# A nanobody against a PemK/MazF family toxin

The target was a bacterial PemK/MazF family toxin from a type II toxin-antitoxin system.

Target sequence: MTSNRPFPPASFPQIGEVYWVNLPNQPNDPHQPRTAIVISPNGRNKSCNDIIVVPTTSSAKFRAHPLVHVLLPAGEGGLKRNSIVRCDQVTTIDKSLLGSGALGSPIGAKYQEQIIRGVRRAIADPTA

Starting nanobody (VHH, 126 residues): QVQLVESGGGLVQAGGSLRLSCAASGNIHSIIDVGWYRQTPGSQRELVATIDNIRGRYAGNTNYVDSVKGRFTISGDNAKNTVYLQMSSLKPEDTAVYYCNLADLNTATGRVYLYWGQGTQVTVSS

Here is the predicted structure of the unmutated complex.
């Protein structure tokens, strides 16, 4: 039976959705779990066991670098705090590391474009 | 295994007050935070307020969207596993279905589970 829930789960993670994740190989990081944004295309998100994400931080001590970090306001994508997307920390993870569902609707297109550009800069794309 | 039950909604005149409750039950491991969201037909769900849970206590940070600051207060009762949204100075634009969301970290697996309530209607008449 389906419920009339405000945010029914999709059958696979969608690009721009925010999830809680437990990122592997994060030694000495006291902020696990953390939120991350799905940036892989939906074809991969549907068909593969892994996805590509960029993590966020809400730490007041973190200094954003405008070329590779994107500021998201609280509420965007369901985030509960103002957050900084760390595009230079892009990673591939197994879907099993995602929390049980997205925090909300995908982040807006303008933020997705900024994040994609930040990732391109982080991997030395000269056209970014 | 976790159920959230919202209550306290209803019809109220502008300027009035309501207190919403979100009671959590079931096999809760380690609550990260609880938030209240609201939604009107045809719109995306909007964050309203959040409260962190630190080491089993709702004594952590709170956060509010600008449109409710000074009017709404989120709080928690650790003994009852219940989070409240005290709404004061209500306006017609606060009319919405209010949902609570609980993020629970399963310490055995490291996975975070999100739970949503079914929602409670708040209607503010002018």
């Amino acid at each position: 039976m389906t419920s009339n829930r405000p945010f029914p789960p999709a059958s696979f993670p969608q690009i721009g959705e925010v999830y809680w994740v437990n990122l592997p190989n994060q030694p000495n990081d006291p902020h696990q779990p953390r939120t991350a944004i799905v940036i892989s295309p939906n074809g991969r998100n549907k068909s593969c066991n892994d996805i590509i994400v960029v993590p966020t931080t809400s730490s007041a001590k973190f200094r954003a670098h405008p070329l590779v970090h994107v500021l998201l306001p609280a509420g965007e994508g369901g985030l509960k705090r103002n957050s900084i997307v760390r595009c230079d920390q892009v990673t591939t993870i197994d879907k099993s590391l995602l929390g049980s569902g997205a925090l909300g609707s995908p982040i807006g297109a303008k933020y997705q474009e900024q994040i994609i550009r930040g990732v391109r800069r982080a991997i030395a794309d000269p056209t970014a | 295994q976790v159920q959230l039950v919202e209550s306290g909604g209803g019809l109220v005149q502008a300027g009035g007050s309501l207190r919403l409750s979100c009671a959590a039950s079931g096999n809760i491991h380690s609550i990260i935070d609880v938030g209240w969201y609201r939604q009107t037909p045809g719109s995306q769900r909007e964050l309203v307020a959040t409260i962190d849970n630190i080491r089993g206590r709702y004594a952590g940070n709170t956060n509010y969207v600008d449109s409710v600051k000074g009017r709404f207060t989120i709080s928690g009762d650790n003994a009852k596993n219940t989070v409240y949204l005290q709404m004061s100075s209500l306006k017609p634009e606060d009319t919405a279905v209010y949902y609570c969301n609980l993020a629970d970290l399963n310490t055995a697996t490291g996975r975070v589970y999100l739970y949503w309530g079914q929602g409670t209607q708040v209607t503010v008449s002018s």

Residues were numbered sequentially along each chain, without an antibody numbering scheme. The site on the toxin consisted mostly of loops, carrying Pro33, Lys80, Arg81 and the stretch around Ser100, along with Trp20 on a strand. The starting nanobody met it with all three CDRs and several framework residues.

All structures and binding outcomes were computed, and nothing was measured. A script chose the mutations, all in the nanobody, and each design was built on and compared with the incumbent, the best design so far.

## The CDRs around toxin Trp20, Pro33 and Lys80

The first design put leucine in place of Gly35, glutamate in place of Gly110, leucine in place of Val112 and tryptophan in place of Tyr113. It came out far behind the starting nanobody in the prediction. Val112 had rested against toxin Trp20 and Pro33 and shared a backbone hydrogen bond with toxin Ser100. The variant could not be placed reliably, leaving the responsible mutation unknown.

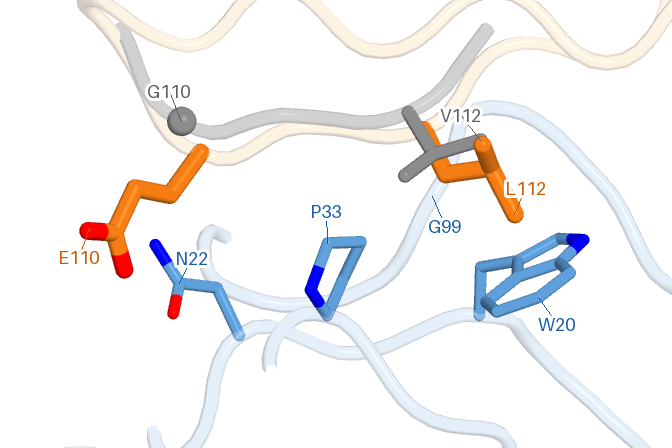
Leucine in place of Val112 and glutamate in place of Gly110, overlaid on the earlier pose, with old side chains gray, new ones orange and toxin Trp20, Asn22 and Pro33 blue. Dashes in these pictures mark polar contacts in a single prediction; the text goes by what most predictions agree on, which may be fewer bonds.

Aspartate in place of Ala103 and tyrosine in place of Leu105, both in CDR3, gave a predicted gain, and this design became the incumbent. Alanine had only grazed toxin Trp20, whereas aspartate lay against it, hydrogen-bonded to it and formed a salt bridge with toxin Lys80. Tyrosine kept leucine's contact with toxin Pro33, and nanobody Asp33 switched its salt bridge from toxin Lys80 to Arg81. A carboxylate suits both an indole NH and a lysine, which may explain the gain, though neither mutation was tested alone.

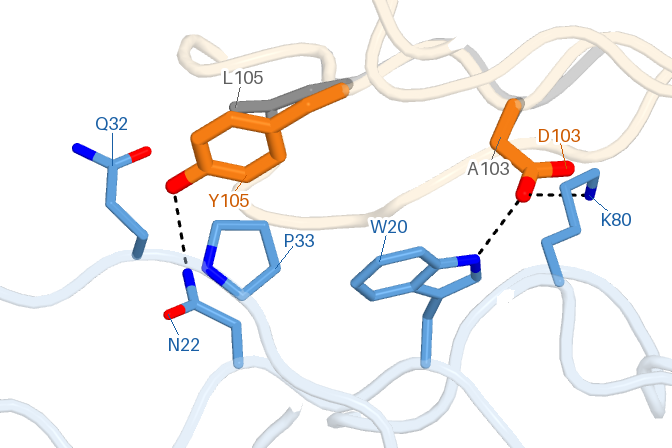
Aspartate in place of Ala103 and tyrosine in place of Leu105, with toxin Trp20, Pro33 and Lys80.

The next design had histidine in place of Gly35, tryptophan in place of Asp52, glutamine in place of Asp103 and threonine in place of Tyr105. Predicted affinity decreased sharply. No dependable pose emerged, but removing the aspartates that had paired with toxin Arg81 and Lys80 plausibly contributed.

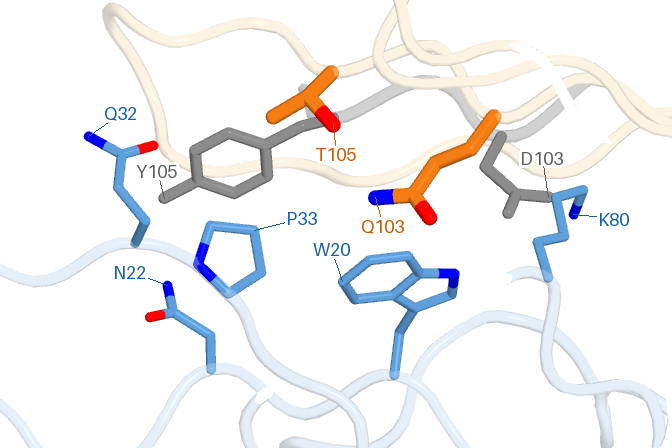
Glutamine in place of Asp103 and threonine in place of Tyr105, overlaid on the earlier pose beside toxin Trp20, Pro33 and Lys80.

With valine in place of Gly35 and proline in place of Tyr113, the nanobody was expected to be a much weaker binder. The old residues had only brushed toxin Lys80 and Ser100, respectively, and the variant's placement was uncertain. Position 35 may have lacked room for a side chain, or proline may have distorted the neighbouring CDR3 backbone.

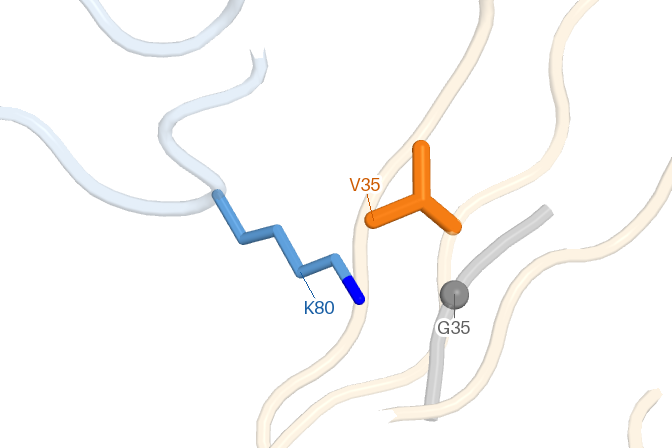
Valine in place of Gly35, with toxin Lys80.

Arginine in place of Asp103 and aspartate in place of Tyr105 brought a large predicted loss. There was no trustworthy complex to inspect. By inference, arginine would have set a positive charge beside toxin Lys80, while aspartate offered little nonpolar surface to toxin Pro33.

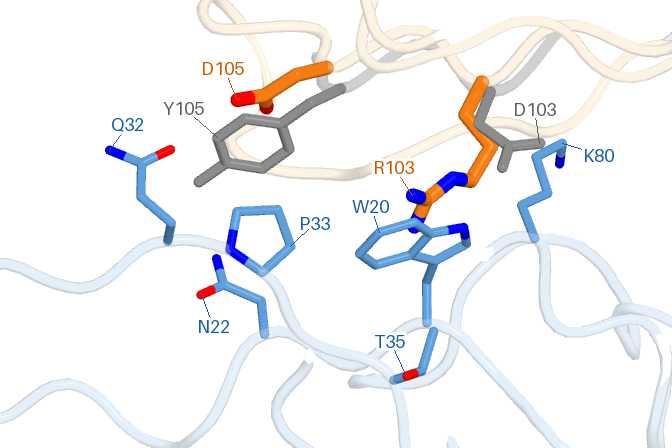
Arginine in place of Asp103 and aspartate in place of Tyr105, overlaid on the earlier pose near toxin Trp20, Pro33 and Lys80.

Leucine in place of Ile32, in CDR1, left predicted affinity about the same and was not carried forward. Both side chains leaned on toxin Trp20, suggesting that either isomer could supply this hydrophobic contact. Nanobody Gln118 lost its contact with toxin Asn4 at no evident cost.

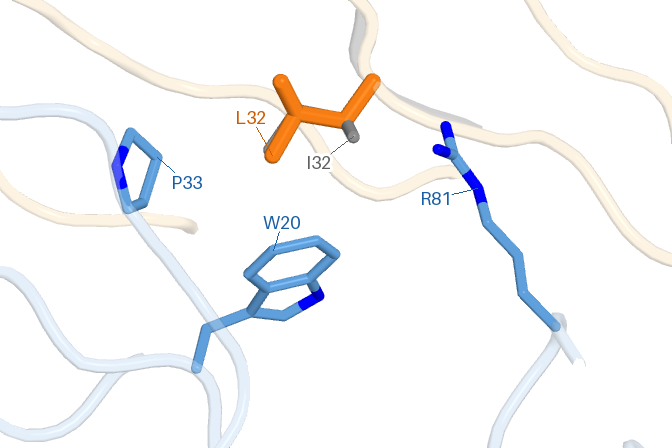
Leucine in place of Ile32, with toxin Trp20, Pro33 and Arg81.

A design with leucine in place of both Asp33 and Asp52, phenylalanine in place of Tyr105 and aspartate in place of Leu114 was predicted to bind far more weakly. The new leucines touched toxin Lys80 and Arg81, but both salt bridges to Arg81 were gone. Asp114 paired with toxin Arg5 while giving up leucine's contacts with toxin Gly101 and Leu103. Phe105 reached toxin Asn22 and His31 as well as Pro33. The lost charge pairs and nonpolar contacts probably outweighed these additions.

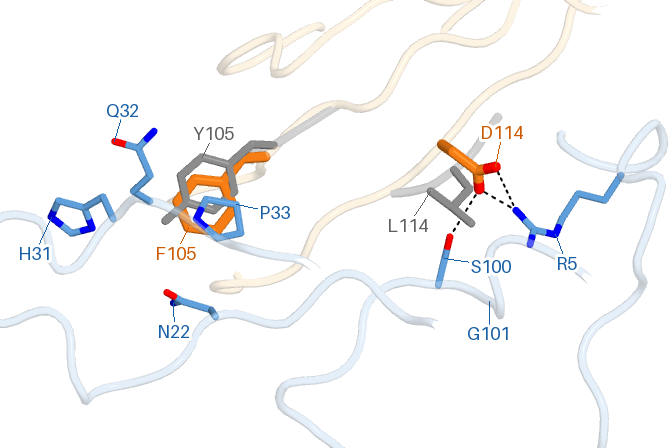
Aspartate in place of Leu114 and phenylalanine in place of Tyr105, with toxin Arg5, His31, Pro33 and Ser100.

## The rim at toxin His31 and the basic loop

Tyrosine in place of His29, asparagine in place of Ser30, arginine in place of Thr107 and lysine in place of Gly110 came out ahead in the prediction. All four were carried forward. Positions 29 and 30 in CDR1 had no lasting contact with the toxin before or after. In CDR3, Arg107 just reached toxin His31, and Lys110 lost glycine's backbone hydrogen bond to toxin Asn22. Nanobody Asp33 moved its salt bridge back to toxin Lys80. These contacts did not explain the gain.

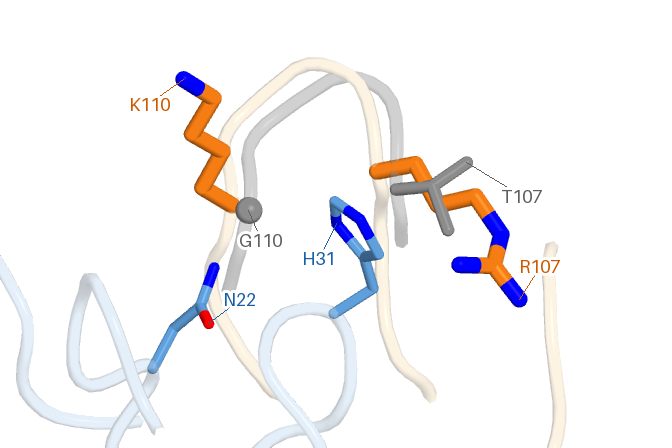
Lysine in place of Gly110 and arginine in place of Thr107, with toxin Asn22 and His31.

Next came tryptophan in place of Asn101, leucine in place of Lys110, histidine in place of Tyr113 and glutamine in place of Leu114. The predicted loss was large. Tryptophan lay against toxin Lys80 without asparagine's hydrogen bond, and Gln114 kept the backbone bond to toxin Ser100 but lost contact with toxin Leu103. Either change could have mattered, and closer contacts from Leu110 and His113 apparently did not compensate.

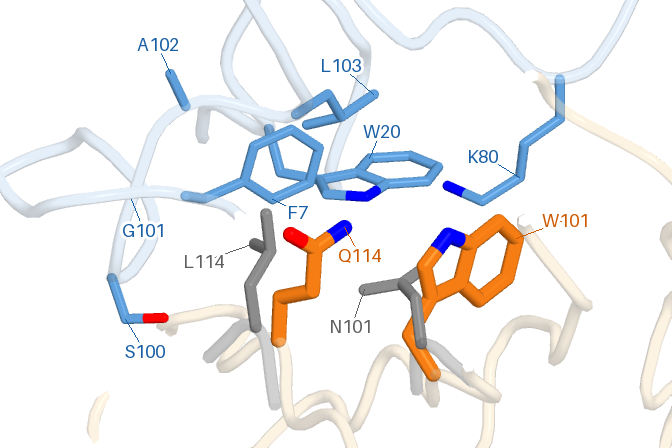
Glutamine in place of Leu114 and tryptophan in place of Asn101, with toxin Lys80, Ser100 and Leu103.

Glutamate in place of Asp52, in CDR2, finished about level in the prediction, so the incumbent stayed. The longer side chain kept the salt bridge to toxin Arg81 and also lay along that residue, while nanobody Asp33 gained a bridge to it. The flexible arginine seemed to accommodate an acid of either length.

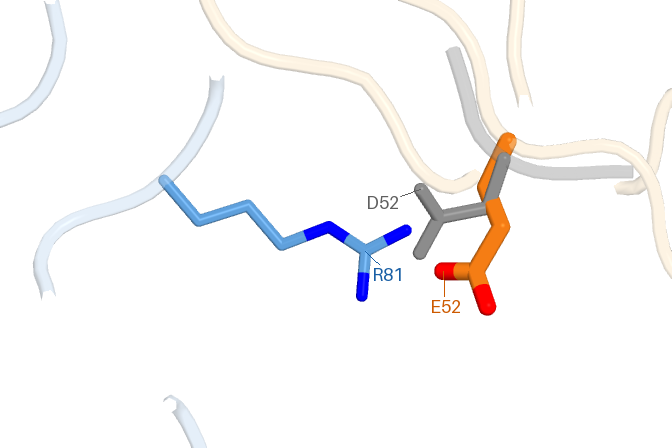
Glutamate in place of Asp52, with toxin Arg81.

## CDR3 between toxin Lys80 and the Ser100 loop

With phenylalanine in place of Leu114, predicted affinity decreased greatly. Leucine had touched toxin Leu103 while its backbone hydrogen-bonded to toxin Ser100. Phenylalanine lost both interactions and settled against toxin Gly101 and Ala102. The larger, rigid ring probably could not fit without disturbing the backbone pairing.

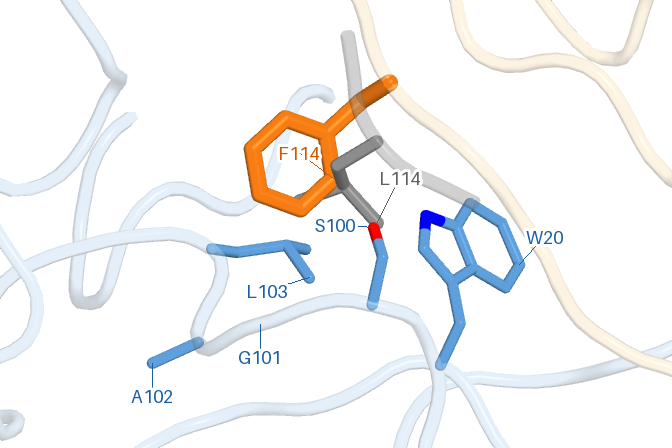
Phenylalanine in place of Leu114, with toxin Ser100, Gly101, Ala102 and Leu103.

The design with tyrosine in place of Asn101 was predicted to bind more tightly and became the incumbent. Tyrosine preserved the hydrogen bond to toxin Lys80 and added close contact with it. Lysine has a hydrocarbon stem and a charged tip, so a ring bearing a hydroxyl plausibly suited both parts. In the nanobody framework, Tyr37 and Arg45 gained hydrogen bonds to the backbone of toxin Leu103 and Ala102, respectively, and Gln39 met toxin Phe7. Nanobody Asp33 and Thr50 no longer pressed against toxin Lys80, although Asp33 kept its salt bridge.

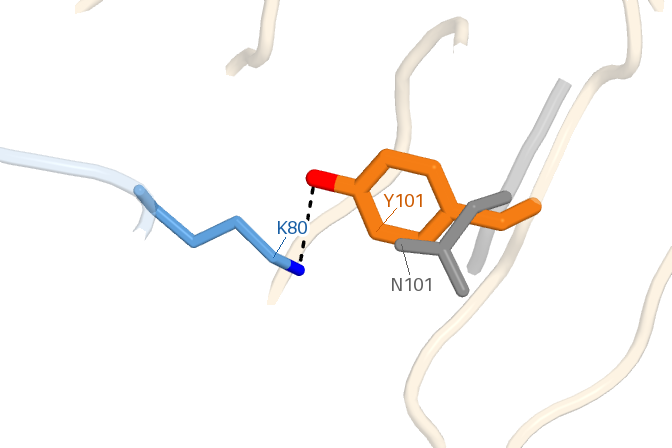
Tyrosine in place of Asn101, with toxin Lys80.

Phenylalanine in place of Tyr101 came out behind in the prediction. The ring still rested on toxin Lys80, but the hydrogen bond disappeared, as did the one from nanobody Arg45 to toxin Ala102. Since only a hydroxyl had been removed, the comparison suggested that this group contributed to tyrosine's advantage.

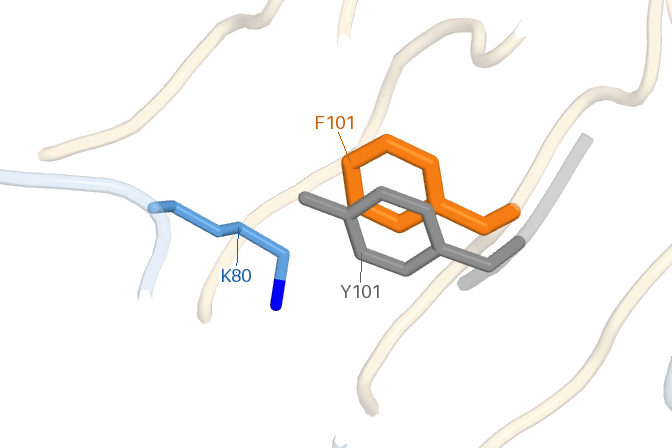
Phenylalanine in place of Tyr101, with toxin Lys80.

Proline in place of Tyr101, together with phenylalanine in place of Arg111, produced a large predicted loss. Proline made no consistent contact with the toxin, abandoning Lys80. Arg111 had hydrogen-bonded to the backbone of toxin Ser96 and Leu98, whereas phenylalanine, with no side-chain donor, lay against toxin Gly99 and Ser100. Lost hydrogen bonds at either position could have been responsible.

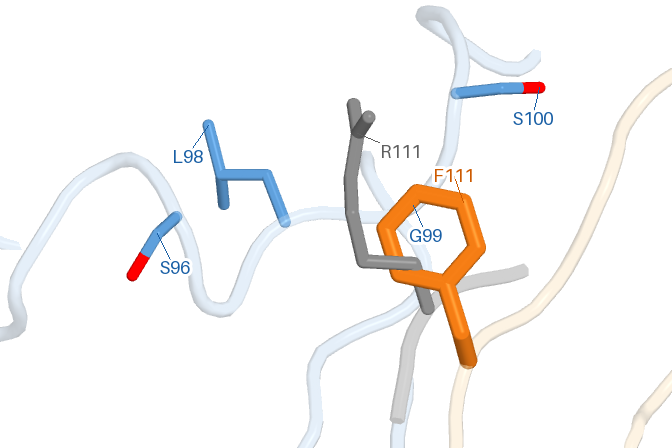
Phenylalanine in place of Arg111, with toxin Ser96, Leu98, Gly99 and Ser100.

A design carrying phenylalanine in place of Asp103 and tyrosine in place of Arg111 was expected to be a weaker binder. Phe103 contacted toxin Trp20 and Leu103 but forfeited the hydrogen bond to Trp20 and the salt bridge to toxin Lys80. Tyr111 still bonded to the toxin backbone, now at Leu98 and Ser100. Added nonpolar contact seemed a poor exchange for the lost polar interactions, though the two mutations' effects could not be separated.

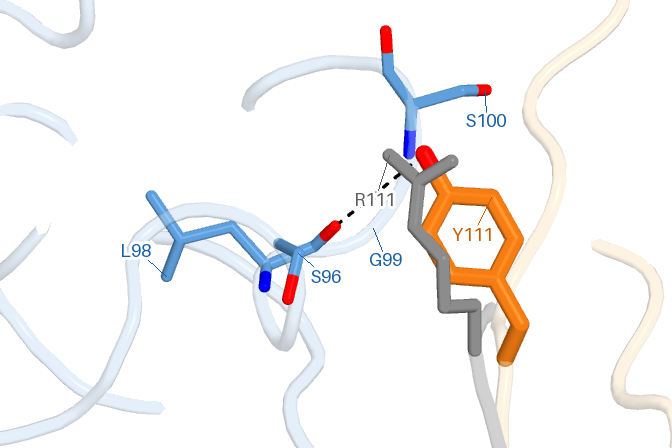
Tyrosine in place of Arg111, with toxin Ser96, Leu98, Gly99 and Ser100.

Tyrosine in place of Leu114 fell far behind the incumbent in the prediction. It touched toxin Trp20, Gly101 and Leu103 and hydrogen-bonded to the Gly101 backbone. As with phenylalanine, however, the backbone bond to toxin Ser100 vanished, and nanobody Tyr101 also lost its hydrogen bond to toxin Lys80. The ring appeared to win its contacts by displacing more useful ones.

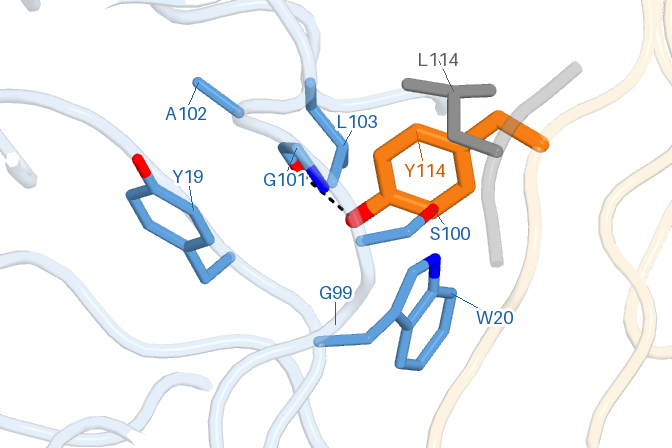
Tyrosine in place of Leu114, with toxin Trp20, Ser100, Gly101 and Leu103.

## The nonpolar patch at toxin Trp20 and Pro33

With glycine in place of Val112, the nanobody was predicted to bind much more weakly. Valine had covered toxin Trp20 and Pro33 while pairing its backbone with toxin Ser100. Glycine merely skimmed toxin Trp20 and Asn22, the pose shifted, and nanobody Ile32 also came away from Trp20. Valine's branched side chain probably both filled the patch and steadied the CDR3 backbone.

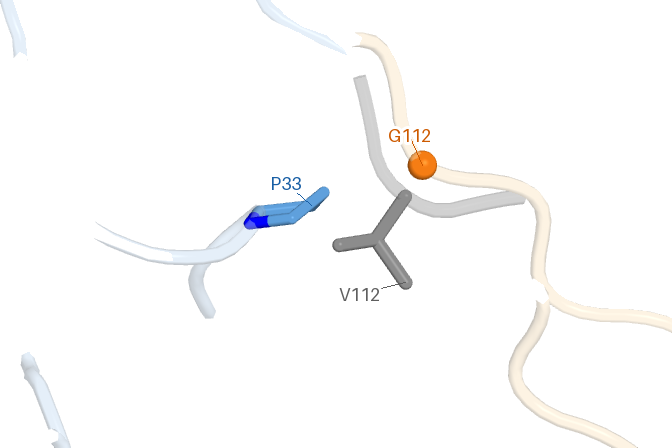
Glycine in place of Val112 near toxin Pro33, with the old nanobody overlaid on the new pose.

Tyrosine in place of Ile32, alanine in place of Asp52, glutamate in place of Tyr101 and leucine in place of Tyr105 lowered predicted affinity steeply. Tyr32 and Leu105 maintained contact with toxin Trp20 and Pro33, respectively, but the hydrogen bond from position 105 to toxin Asn22 was lost. Alanine could not pair with toxin Arg81, and Glu101 exchanged tyrosine's contacts with toxin Lys80 for a salt bridge, while nanobody Asp33 lost its own bridge there. The new charge pair apparently did not offset the combined losses.

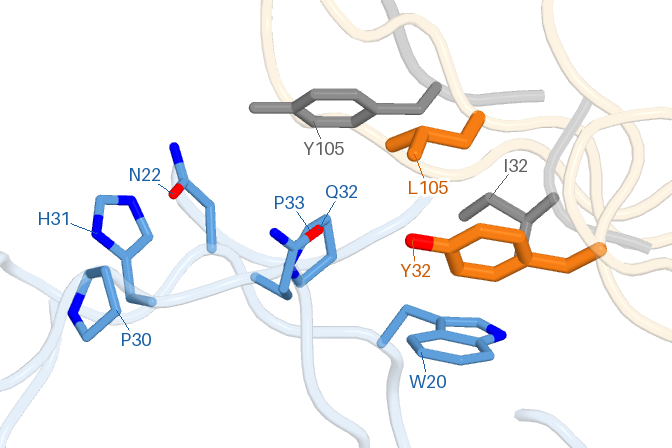
Leucine in place of Tyr105 and tyrosine in place of Ile32, with toxin Trp20, Asn22 and Pro33.

## The whole interface

The best design overall was the one that introduced Tyr101, and it came out far ahead of the start in the prediction. It also carried Tyr29, Asn30, Asp103, Tyr105, Arg107 and Lys110, and its interface was modelled with confidence.

Final sequence: QVQLVESGGGLVQAGGSLRLSCAASGNIYNIIDVGWYRQTPGSQRELVATIDNIRGRYAGNTNYVDSVKGRFTISGDNAKNTVYLQMSSLKPEDTAVYYCYLDDYNRATKRVYLYWGQGTQVTVSS

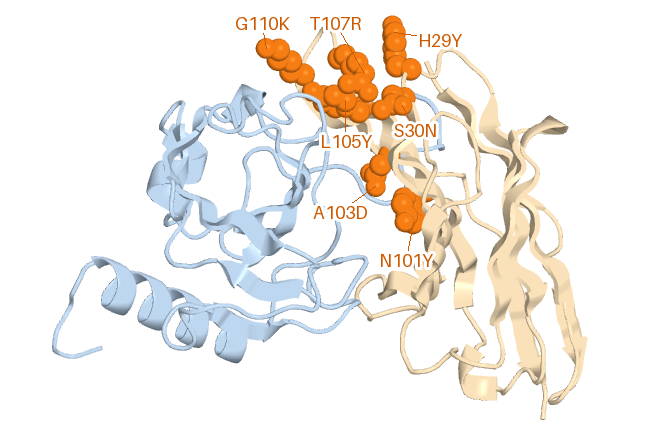
The final complex, with the toxin pale blue, the nanobody pale orange and side chains that differ from the start as orange spheres.

At toxin Lys80 and Arg81, the predictions favored acidic and hydrogen-bonding partners: aspartate at nanobody positions 33 and 103, either acid at 52, and tyrosine with its hydroxyl at 101. Over toxin Trp20 and Pro33, they favored nonpolar cover from nanobody Val112 and isoleucine or leucine at 32, with Tyr105 alongside. Along the toxin's Ser100 loop, the preferred design made hydrogen bonds through the backbone of Val112 and Leu114 and the side chain of Arg111, supported by framework Tyr37 and Arg45.

The clearest things to avoid in the nanobody, each shown by single mutations, were an aromatic ring at 114, glycine at 112 and loss of the hydroxyl at 101. The predictions also disfavored every design that enlarged Gly35 or removed the negative charge at 33, 52 or 103, although those changes were only tried alongside other mutations.